Designing a nanobody against daunorubicin C-13 ketoreductase

Target, bacterial daunorubicin C-13 ketoreductase: MKKVFITGSTTGLGFLEAKKLIADGNEVVLHARNEKKAQAVMQKLPGAKGIVVGDLSSMTDLKNIAQEVNDFGTFDSIIHNAGVYSNDQKTIFKVNVLAPYVLTALITKPKSLIYTSSGMHLGSHFTMDKIESGVNYSASKLLILLLTKAIARKWQIPSNAVDPGWVPTRMGGDGANDDLKLGYLTQVKLVEDNTDFSGKYFYHDNETHYDQRADDIKLQDELLQRLAEISDIQLP

Starting nanobody, numbered sequentially like the target rather than by an antibody scheme: DVQLQESGGGLVQAGGSLRLSCAASGSISSLSASGWWRQAPGKEREFVARISRGGYTRLADSVKGRFTISIDSAENTLALQMNRLKPEDTAVYYCFAIDGGLYWGQGTQVTVSS

Predicted complex (target, then binder):
């Protein structure tokens, strides 16, 4: 039995990860953006241990989320699943990059961390000094991969990134359930299988090619410094 | 399973106070969370207040400063203190608990007259 916290777990892949982990006998704490979504998902997943509510674009809410998560005790795994794809680049930065950093820093170190990246990260562009004013989605997914590898290096606990791929909400045909499983199976296996993987990037249960800038230790450290300046929160 | 029963509802004049209580069949202080939702006639059910295991509370913006949520461990009850009540607070108030599931009480009517 594993103790797991999953951000953005009211719909989509986060919901499916939570459902599978609960069905496998794990203790799962959910996260919802607001109370209405929280109530709805608790009706759909009655086996969930509990739920934490807060908007990941709000620093106040991030601090409250971390406090409530810590009240559940120490986790075996945390899945930073939440993310947004939009034209609002400031919100993309806050939700896809800043929130995982702040929650990682404030929540008691788990035994394992899983971050959500994307193959879209390849070849993306960003200026480190300007990330607070916004980044596009592709850049945010490179930044989260940099964070993943920085944590793997500095904390020496399993820290891995997953590209879930494109999983449309409406999939027809006989292969639909299998395609959905590919989108969340890696995260579930990383939680349950007690693997030695750390600092790795996965696509559908396999290590895959990623942007070589993610391995640049100086760039990793620049990101950590910049996120600490933006949030006023240091990694412990 | 957690069984929940509300009490303390009734009719009150605007500006007045009521205290709702929710009795639980198990230890209320060991729950992951507990709280209150309400439903006014013809409206969707809406969140009112929540208290987590660690004592962290969250209230809806519409009731902040007027309502307080607490747990009485000695009585094993959840309480909602409602002050400076307004006609728009008129609703059926439902107690809820979260502990490996979501459980609801039967509801208690609160009516605020002008």
């Amino acid at each position: 039995m594993k103790k797991v916290f999953i951000t953005g777990s009211t719909t989509g892949l986060g919901f499916l990860e939570a459902k599978k982990l609960i069905a496998d006998g794990n203790e799962v704490v959910l996260h919802a953006r607001n109370e209405k979504k929280a109530q709805a998902v608790m009706q759909k997943l009655p086996g969930a241990k509990g739920i934490v509510v807060g908007d990941l674009s709000s620093m106040t809410d991030l601090k409250n989320i971390a406090q409530e998560v810590n009240d559940f005790g120490t986790f075996d795994s945390i899945i930073h699943n939440a993310g947004v794809y939009s034209n609002d680049q400031k919100t993309i930065f806050k939700v896809n990059v800043l929130a995982p950093y702040v929650l990682t820093a404030l929540i008691t170190k788990p035994k394992s961390l899983i971050y959500t990246s994307s193959g879209m990260h390849l070849g993306s562009h960003f200026t480190m000094d300007k990330i607070e004013s916004g980044v596009n989605y592709s850049a945010s997914k490179l930044l989260i991969l940099l964070l993943t590898k920085a944590i793997a290096r500095k904390w020496q606990i399993p820290s891995n990134a997953v590209d879930p791929g494109w999983v449309p909400t409406r999939m027809g045909g006989d292969g639909a359930n299998d395609d959905l499983k590919l989108g969340y199976l890696t995260q579930v296996k990383l939680v349950e299988d007690n693997t030695d993987f750390s600092g790795k990037y996965f696509y559908h249960d396999n290590e895959t090619h990623y942007d070589q800038r993610a391995d640049d230790i100086k760039l990793q450290d620049e990101l950590l410094q910049r996120l600490a300046e933006i949030s006023d929160i240091q990694l412990p | 399973d957690v069984q929940l029963q509300e009490s303390g509802g009734g009719l009150v004049q605007a500006g007045g106070s009521l205290r709702l209580s929710c009795a639980a069949s198990g230890s209320i202080s060991s729950l992951s969370a507990s709280g209150w939702w309400r439903q006014a006639p013809g409206k969707e059910r809406e969140f009112v207040a929540r208290i987590s295991r660690g004592g962290y509370t969250r209230l809806a913006d519409s009731v902040k400063g007027r309502f307080t949520i607490s747990i009485d461990s000695a009585e094993n009850t959840l309480a909602l203190q409602m002050n400076r009540l307004k006609p728009e607070d008129t609703a059926v108030y439902y107690c809820f608990a979260i502990d490996g599931g979501l459980y609801w009480g039967q509801g208690t009517q609160v009516t605020v007259s002008s």

All structures here are computed, and the binding outcomes are predictions drawn from them, not measurements.

Does the G54L/L102I variant retain, exceed or fall short of the binding of the starting design?

Prediction: It falls far short. In the binder's CDR2, L54 presses against target D71, which glycine only grazed, while in CDR3, I102 meets target M42 as leucine did. Binder R53 moves away from target K49 to pair with D71, and binder D99 loses its salt bridge to K49. Replacing a flexible glycine may strain the loop, but the contacts do not clearly explain so large a drop.

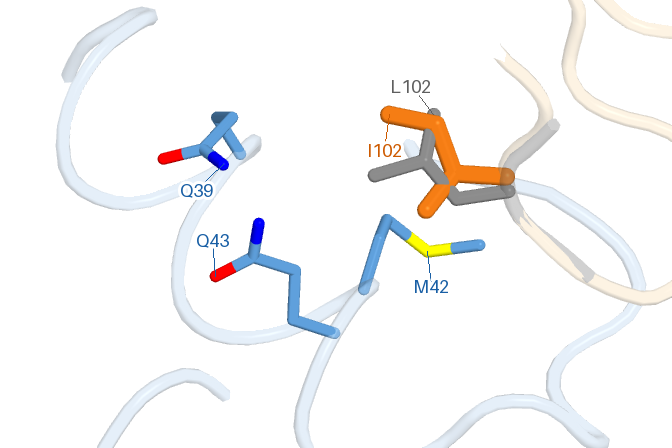
Binder L102I near target Q39, M42 and Q43, with the old side chain gray, the new one orange and target residues blue. Each close-up shows one of several predicted models, with close polar atoms joined by dashes; a bond that most other predictions lack is treated as absent in the text.

Would the starting design bind better or worse after R50K?

Prediction: Worse. In CDR2, R50 forms a salt bridge with target E35 and a hydrogen bond to the backbone of target I51. Lysine keeps the bridge but loses the backbone bond, and a new hydrogen bond from binder S52 to target E68 does not compensate. Arginine's broad guanidinium group probably reaches several partners more easily than lysine's single amine.

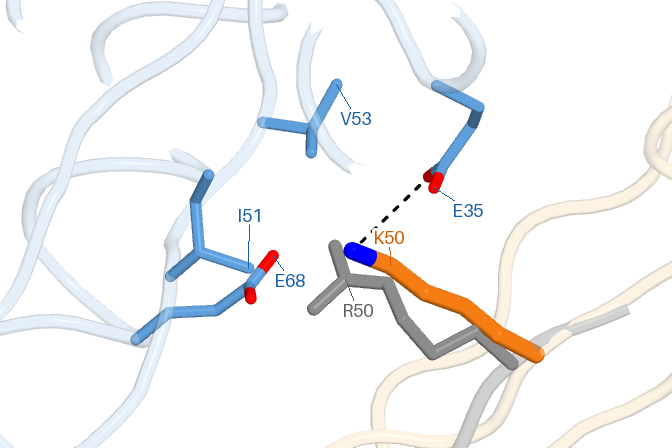
Binder R50K near target E35, I51 and E68.

If A33Q went into the starting design, would the complex be more or less stable?

Prediction: More stable. In CDR1, alanine makes no lasting contact. Glutamine reaches target G50 and F72 and hydrogen-bonds to target E68 and the I51 backbone, which binder R50 now releases. Binder S32 also shifts from target F72 to K49. An amide can both donate and accept hydrogen bonds, which seems to suit this partly polar site. This variant becomes the best design so far.

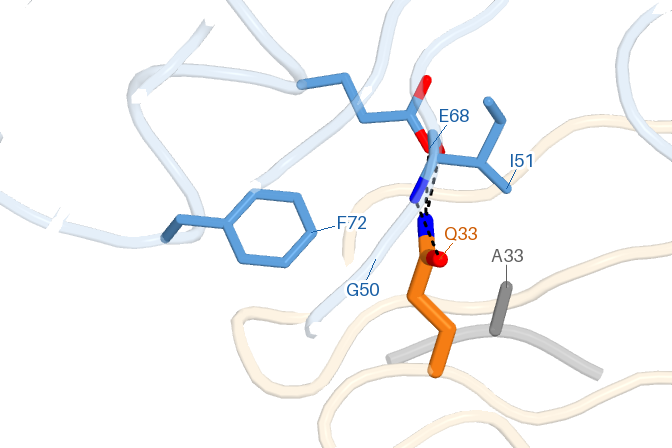
Binder A33Q among target G50, I51, E68 and F72.

Does adding G100S/L102F retain, exceed or fall short of the binding of the best design so far?

Prediction: It falls short. In CDR3, position 100 switches its backbone hydrogen bond from target A48 to K49, and F102 covers target Q39 as well as M42. However, binder S32 loses its hold on K49, and binder Q33 leaves target G50. The disturbance to CDR1 may outweigh the broader contact at 102, though the two substitutions cannot be judged separately.

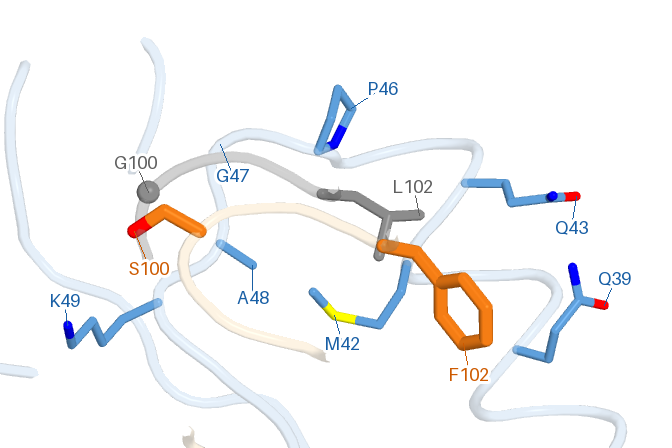
Binder G100S/L102F near target Q39, M42, A48 and K49.

Would the best design so far bind better or worse after Y56H/G101I?

Prediction: Much worse. In CDR2, Y56 lies across target Q67, E68 and D71. The smaller histidine adds a hydrogen bond to D71 but no longer covers E68. In CDR3, I101 touches target P46 without the backbone hydrogen bond that glycine made there. Binder Q33 also loses its bond to E68, so weakened anchoring across the loops is a plausible cause.

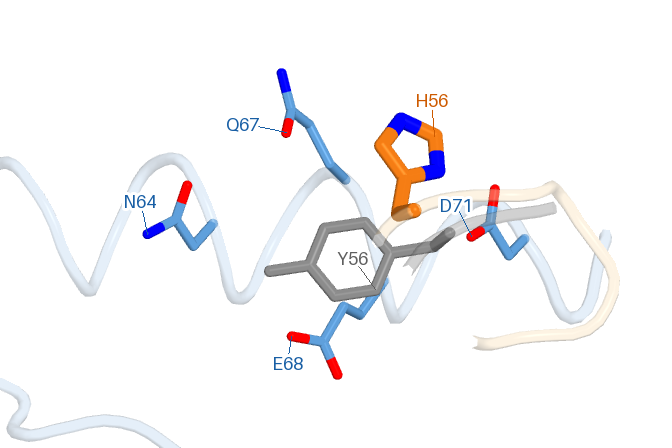
Binder Y56H beside target Q67, E68 and D71.

If R58K/G100P/L102W went into the best design so far, would the complex be more or less stable?

Prediction: More stable. In CDR2, K58 keeps the salt bridge to target E35 but gives up arginine's contacts with target V53. P100 trades a backbone bond to target A48 for contact with G47 and K49, and binder D99 loses its salt bridge to K49. W102 spreads over target Q39 and M42, while binder framework residues W37 and W104 gain contact with E35 and Q39, respectively. Broader packing on this helix may outweigh the lost polar bonds, although no single substitution can take the credit. All three are carried forward.

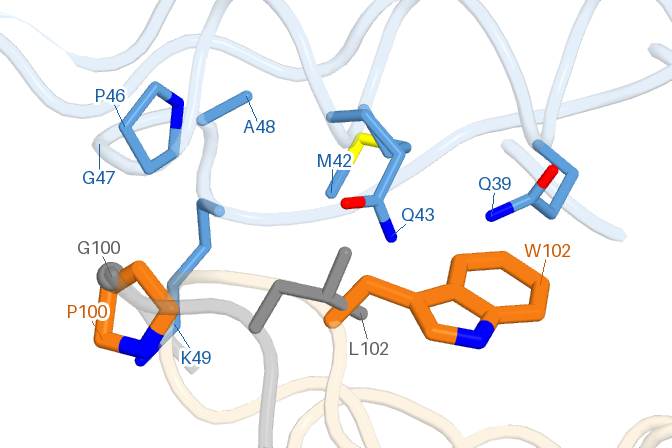
Binder G100P/L102W near target Q39, M42, G47 and K49.

Does the Q33L/R50I/Y56H variant retain, exceed or fall short of the binding of the best design so far?

Prediction: It falls far short. The binder adopts a different pose, in which L33 and H56 have no stable partners and I50 rests against target W166 and M171. Gone are the hydrogen bonds of Q33, the salt bridges from R50 to target E35 and E68, and the contacts of Y56. Removing these together probably leaves too little to hold the original site.

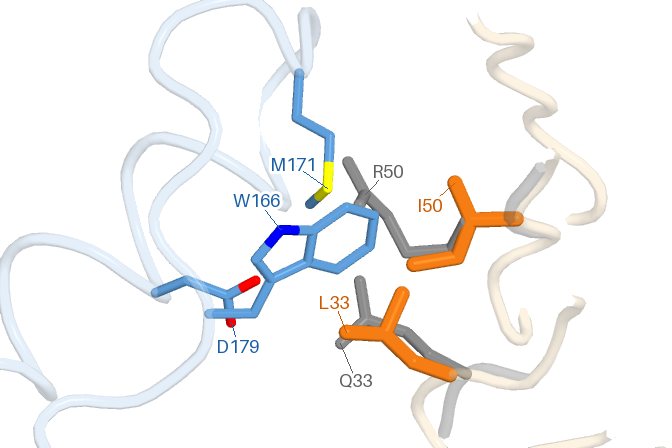
Binder Q33L/R50I, with the old binder laid onto the new pose, near target W166, M171 and D179.

Would the best design so far bind better or worse after R53P/P100F?

Prediction: Better. In CDR2, R53 sits close to target K49, another positive charge. Proline removes that pairing and rests against target F72, while binder G54 gains a backbone hydrogen bond with target D71. F100 only brushes target P46 and G47, making less contact than proline did. The contacts suggest that relieved repulsion and a better-seated CDR2 matter most, but neither substitution is tested alone. Both are carried forward.

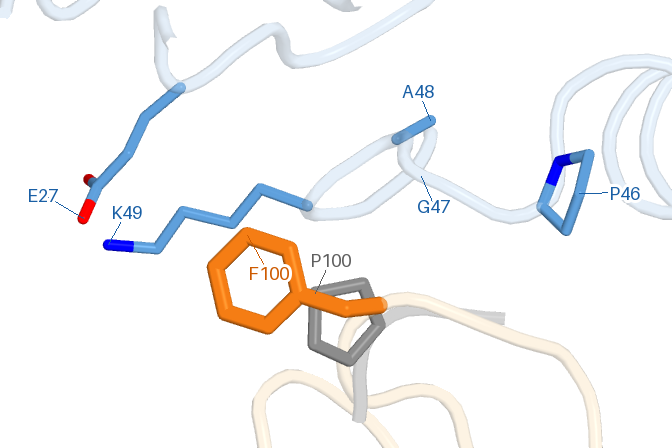
Binder P100F near target P46, G47 and K49.

If R50L went into the best design so far, would the complex be more or less stable?

Prediction: Far less stable. Arginine bridges target E35 and E68, whereas leucine hardly reaches E68 and cannot pair with either acid. Binder I98 also leaves target M42, and a restored salt bridge from binder D99 to target K49 does not rescue the variant. Together with R50K, this suggests that the site needs both arginine's charge and its shape.

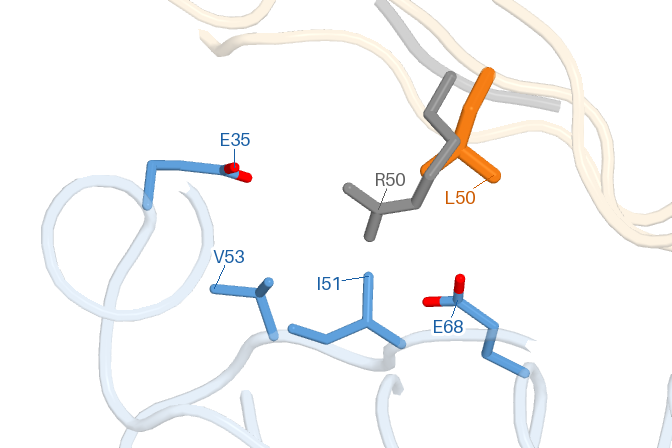
Binder R50L near target E35 and E68.

Does the Q33L/G54K/F100K variant retain, exceed or fall short of the binding of the best design so far?

Prediction: It falls far short. L33 cannot make glutamine's side-chain hydrogen bonds and only grazes target I51. K54 touches target D71 but loses glycine's backbone bonds to it, and K100, like phenylalanine, makes only faint contact. Binder S52 and P53 also lose their contacts with target E68 and F72, respectively. The likely cost is a loosening of CDR1 and CDR2 together.

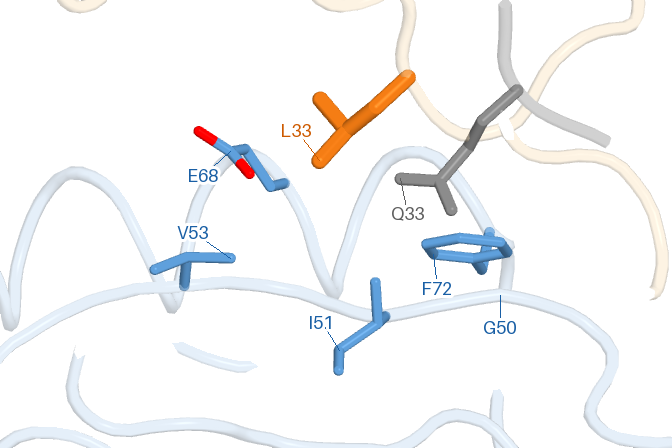
Binder Q33L near target I51, E68 and F72.

Would the best design so far bind better or worse after S52L/G55E?

Prediction: Much worse. In CDR2, L52 replaces serine's hydrogen bond to target E68 with nonpolar contact against E68 and D71. E55 loses glycine's backbone bond to D71 and brings a negative charge toward an acidic surface. The bonds from binder Q33 to E68 and binder G54 to D71 also disappear. This turn appears to fit best with small residues.

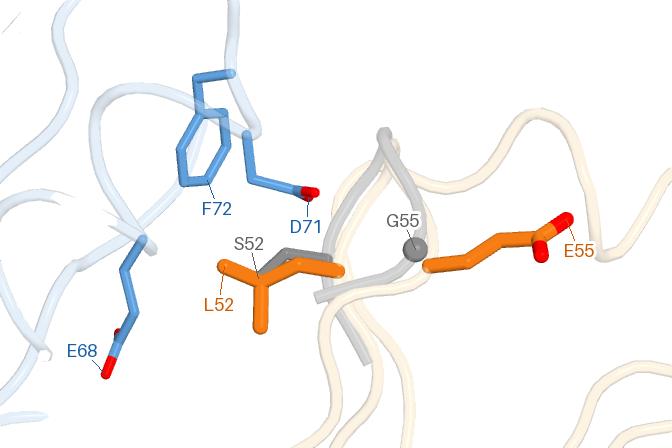
Binder S52L/G55E near target E68 and D71.

If Q33M/G55Y/I98G went into the best design so far, would the complex be more or less stable?

Prediction: Far less stable. M33 touches target I51 but makes none of glutamine's hydrogen bonds. Y55 finds no lasting partner, and backbone bonding from binder positions 54 and 55 to target D71 is lost. In CDR3, G98 gives up most of isoleucine's hydrophobic contact with target M42. Any of these losses could contribute.

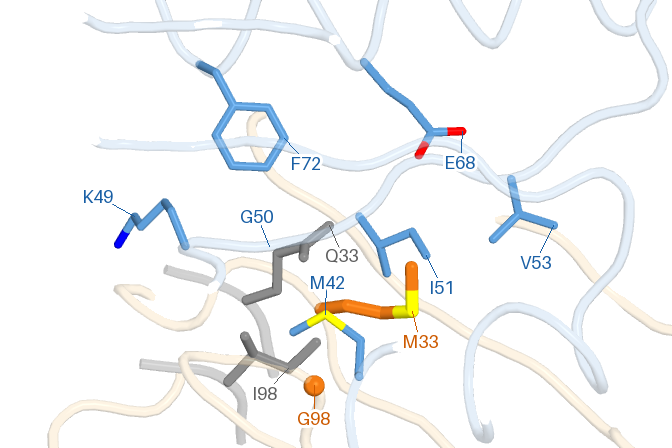
Binder Q33M/I98G near target M42, I51 and E68.

Does the Q33F variant retain, exceed or fall short of the binding of the best design so far?

Prediction: It falls far short. The ring fits against target V52, E68 and F72, but the hydrogen bonds to I51 and E68 vanish. Binder S52 shifts from E68 to target D71, and binder G54 and G55 lose their bonds to D71. Since this is a single substitution, it is good evidence that hydrophobic bulk cannot replace the amide here.

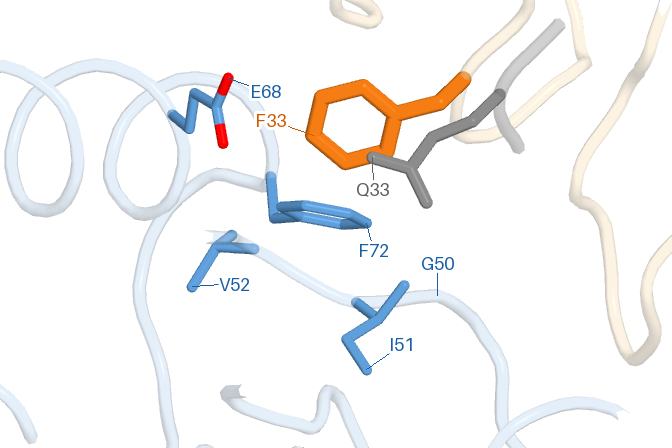
Binder Q33F among target I51, V52, E68 and F72.

Would the best design so far bind better or worse after Q33D/S52T/F100G?

Prediction: Much worse. D33 loses glutamine's bonds and places a negative charge near target E68. T52 hydrogen-bonds to target D71 instead of E68, and G100 remains only lightly engaged. Binder Y56 gains contact with target N64, but binder P53 leaves target F72 and binder G54 loses its backbone-to-backbone bond with D71. Charge repulsion and a shifted CDR2 are plausible causes.

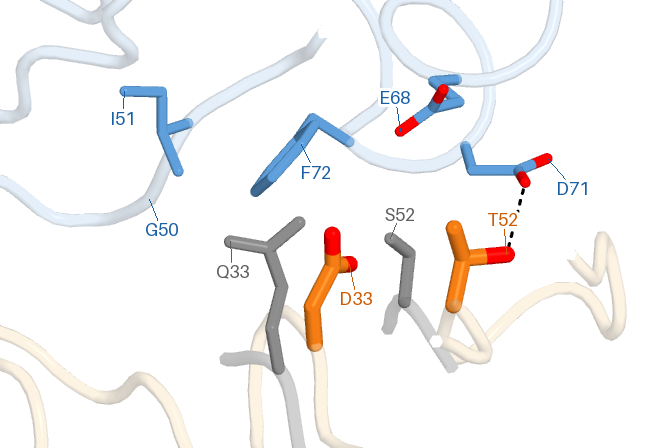
Binder Q33D/S52T near target E68, D71 and F72.

The best design overall carries A33Q/R53P/R58K/G100F/L102W relative to the start. It is predicted to bind far better than the starting design, with a confidently modelled interface.

Final sequence: DVQLQESGGGLVQAGGSLRLSCAASGSISSLSQSGWWRQAPGKEREFVARISPGGYTKLADSVKGRFTISIDSAENTLALQMNRLKPEDTAVYYCFAIDFGWYWGQGTQVTVSS

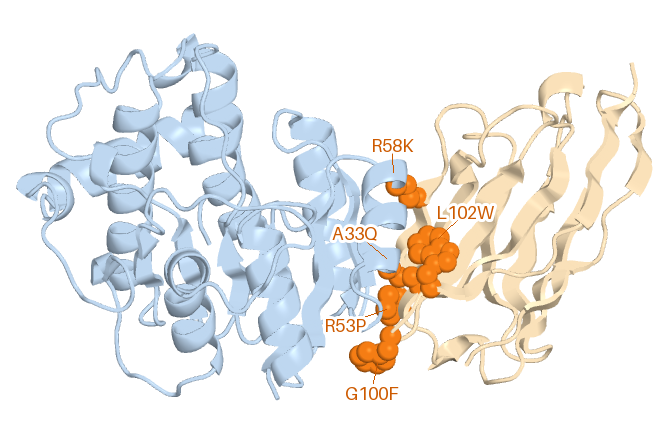
The final complex, with the target pale blue, the binder pale orange and side chains that differ from the start shown as orange spheres.

What does this target want from a binder? The predictions favor glutamine at binder position 33, bonding to target E68 and the I51 backbone, and arginine at 50, bridging target E35 and E68. Single substitutions support both choices. With less direct evidence, they favor a compact CDR2 turn of S52, P53, G54 and G55, followed by Y56, against target E68, D71 and F72. Binder K58 and E44 supply salt bridges to target E35 and K36, respectively, while binder W37, F47, I98, W102 and W104 cover the helix bearing E35, Q39 and M42. Binder S32 and G101 bond to the target backbone at K49 and P46, and position 100 contributes little direct contact.

The predictions disfavor hydrophobic or acidic replacements for binder Q33, lysine or aliphatic residues in place of R50, and larger side chains at 52, 54 and 55. They also suggest keeping a positive charge at binder position 53 away from target K49.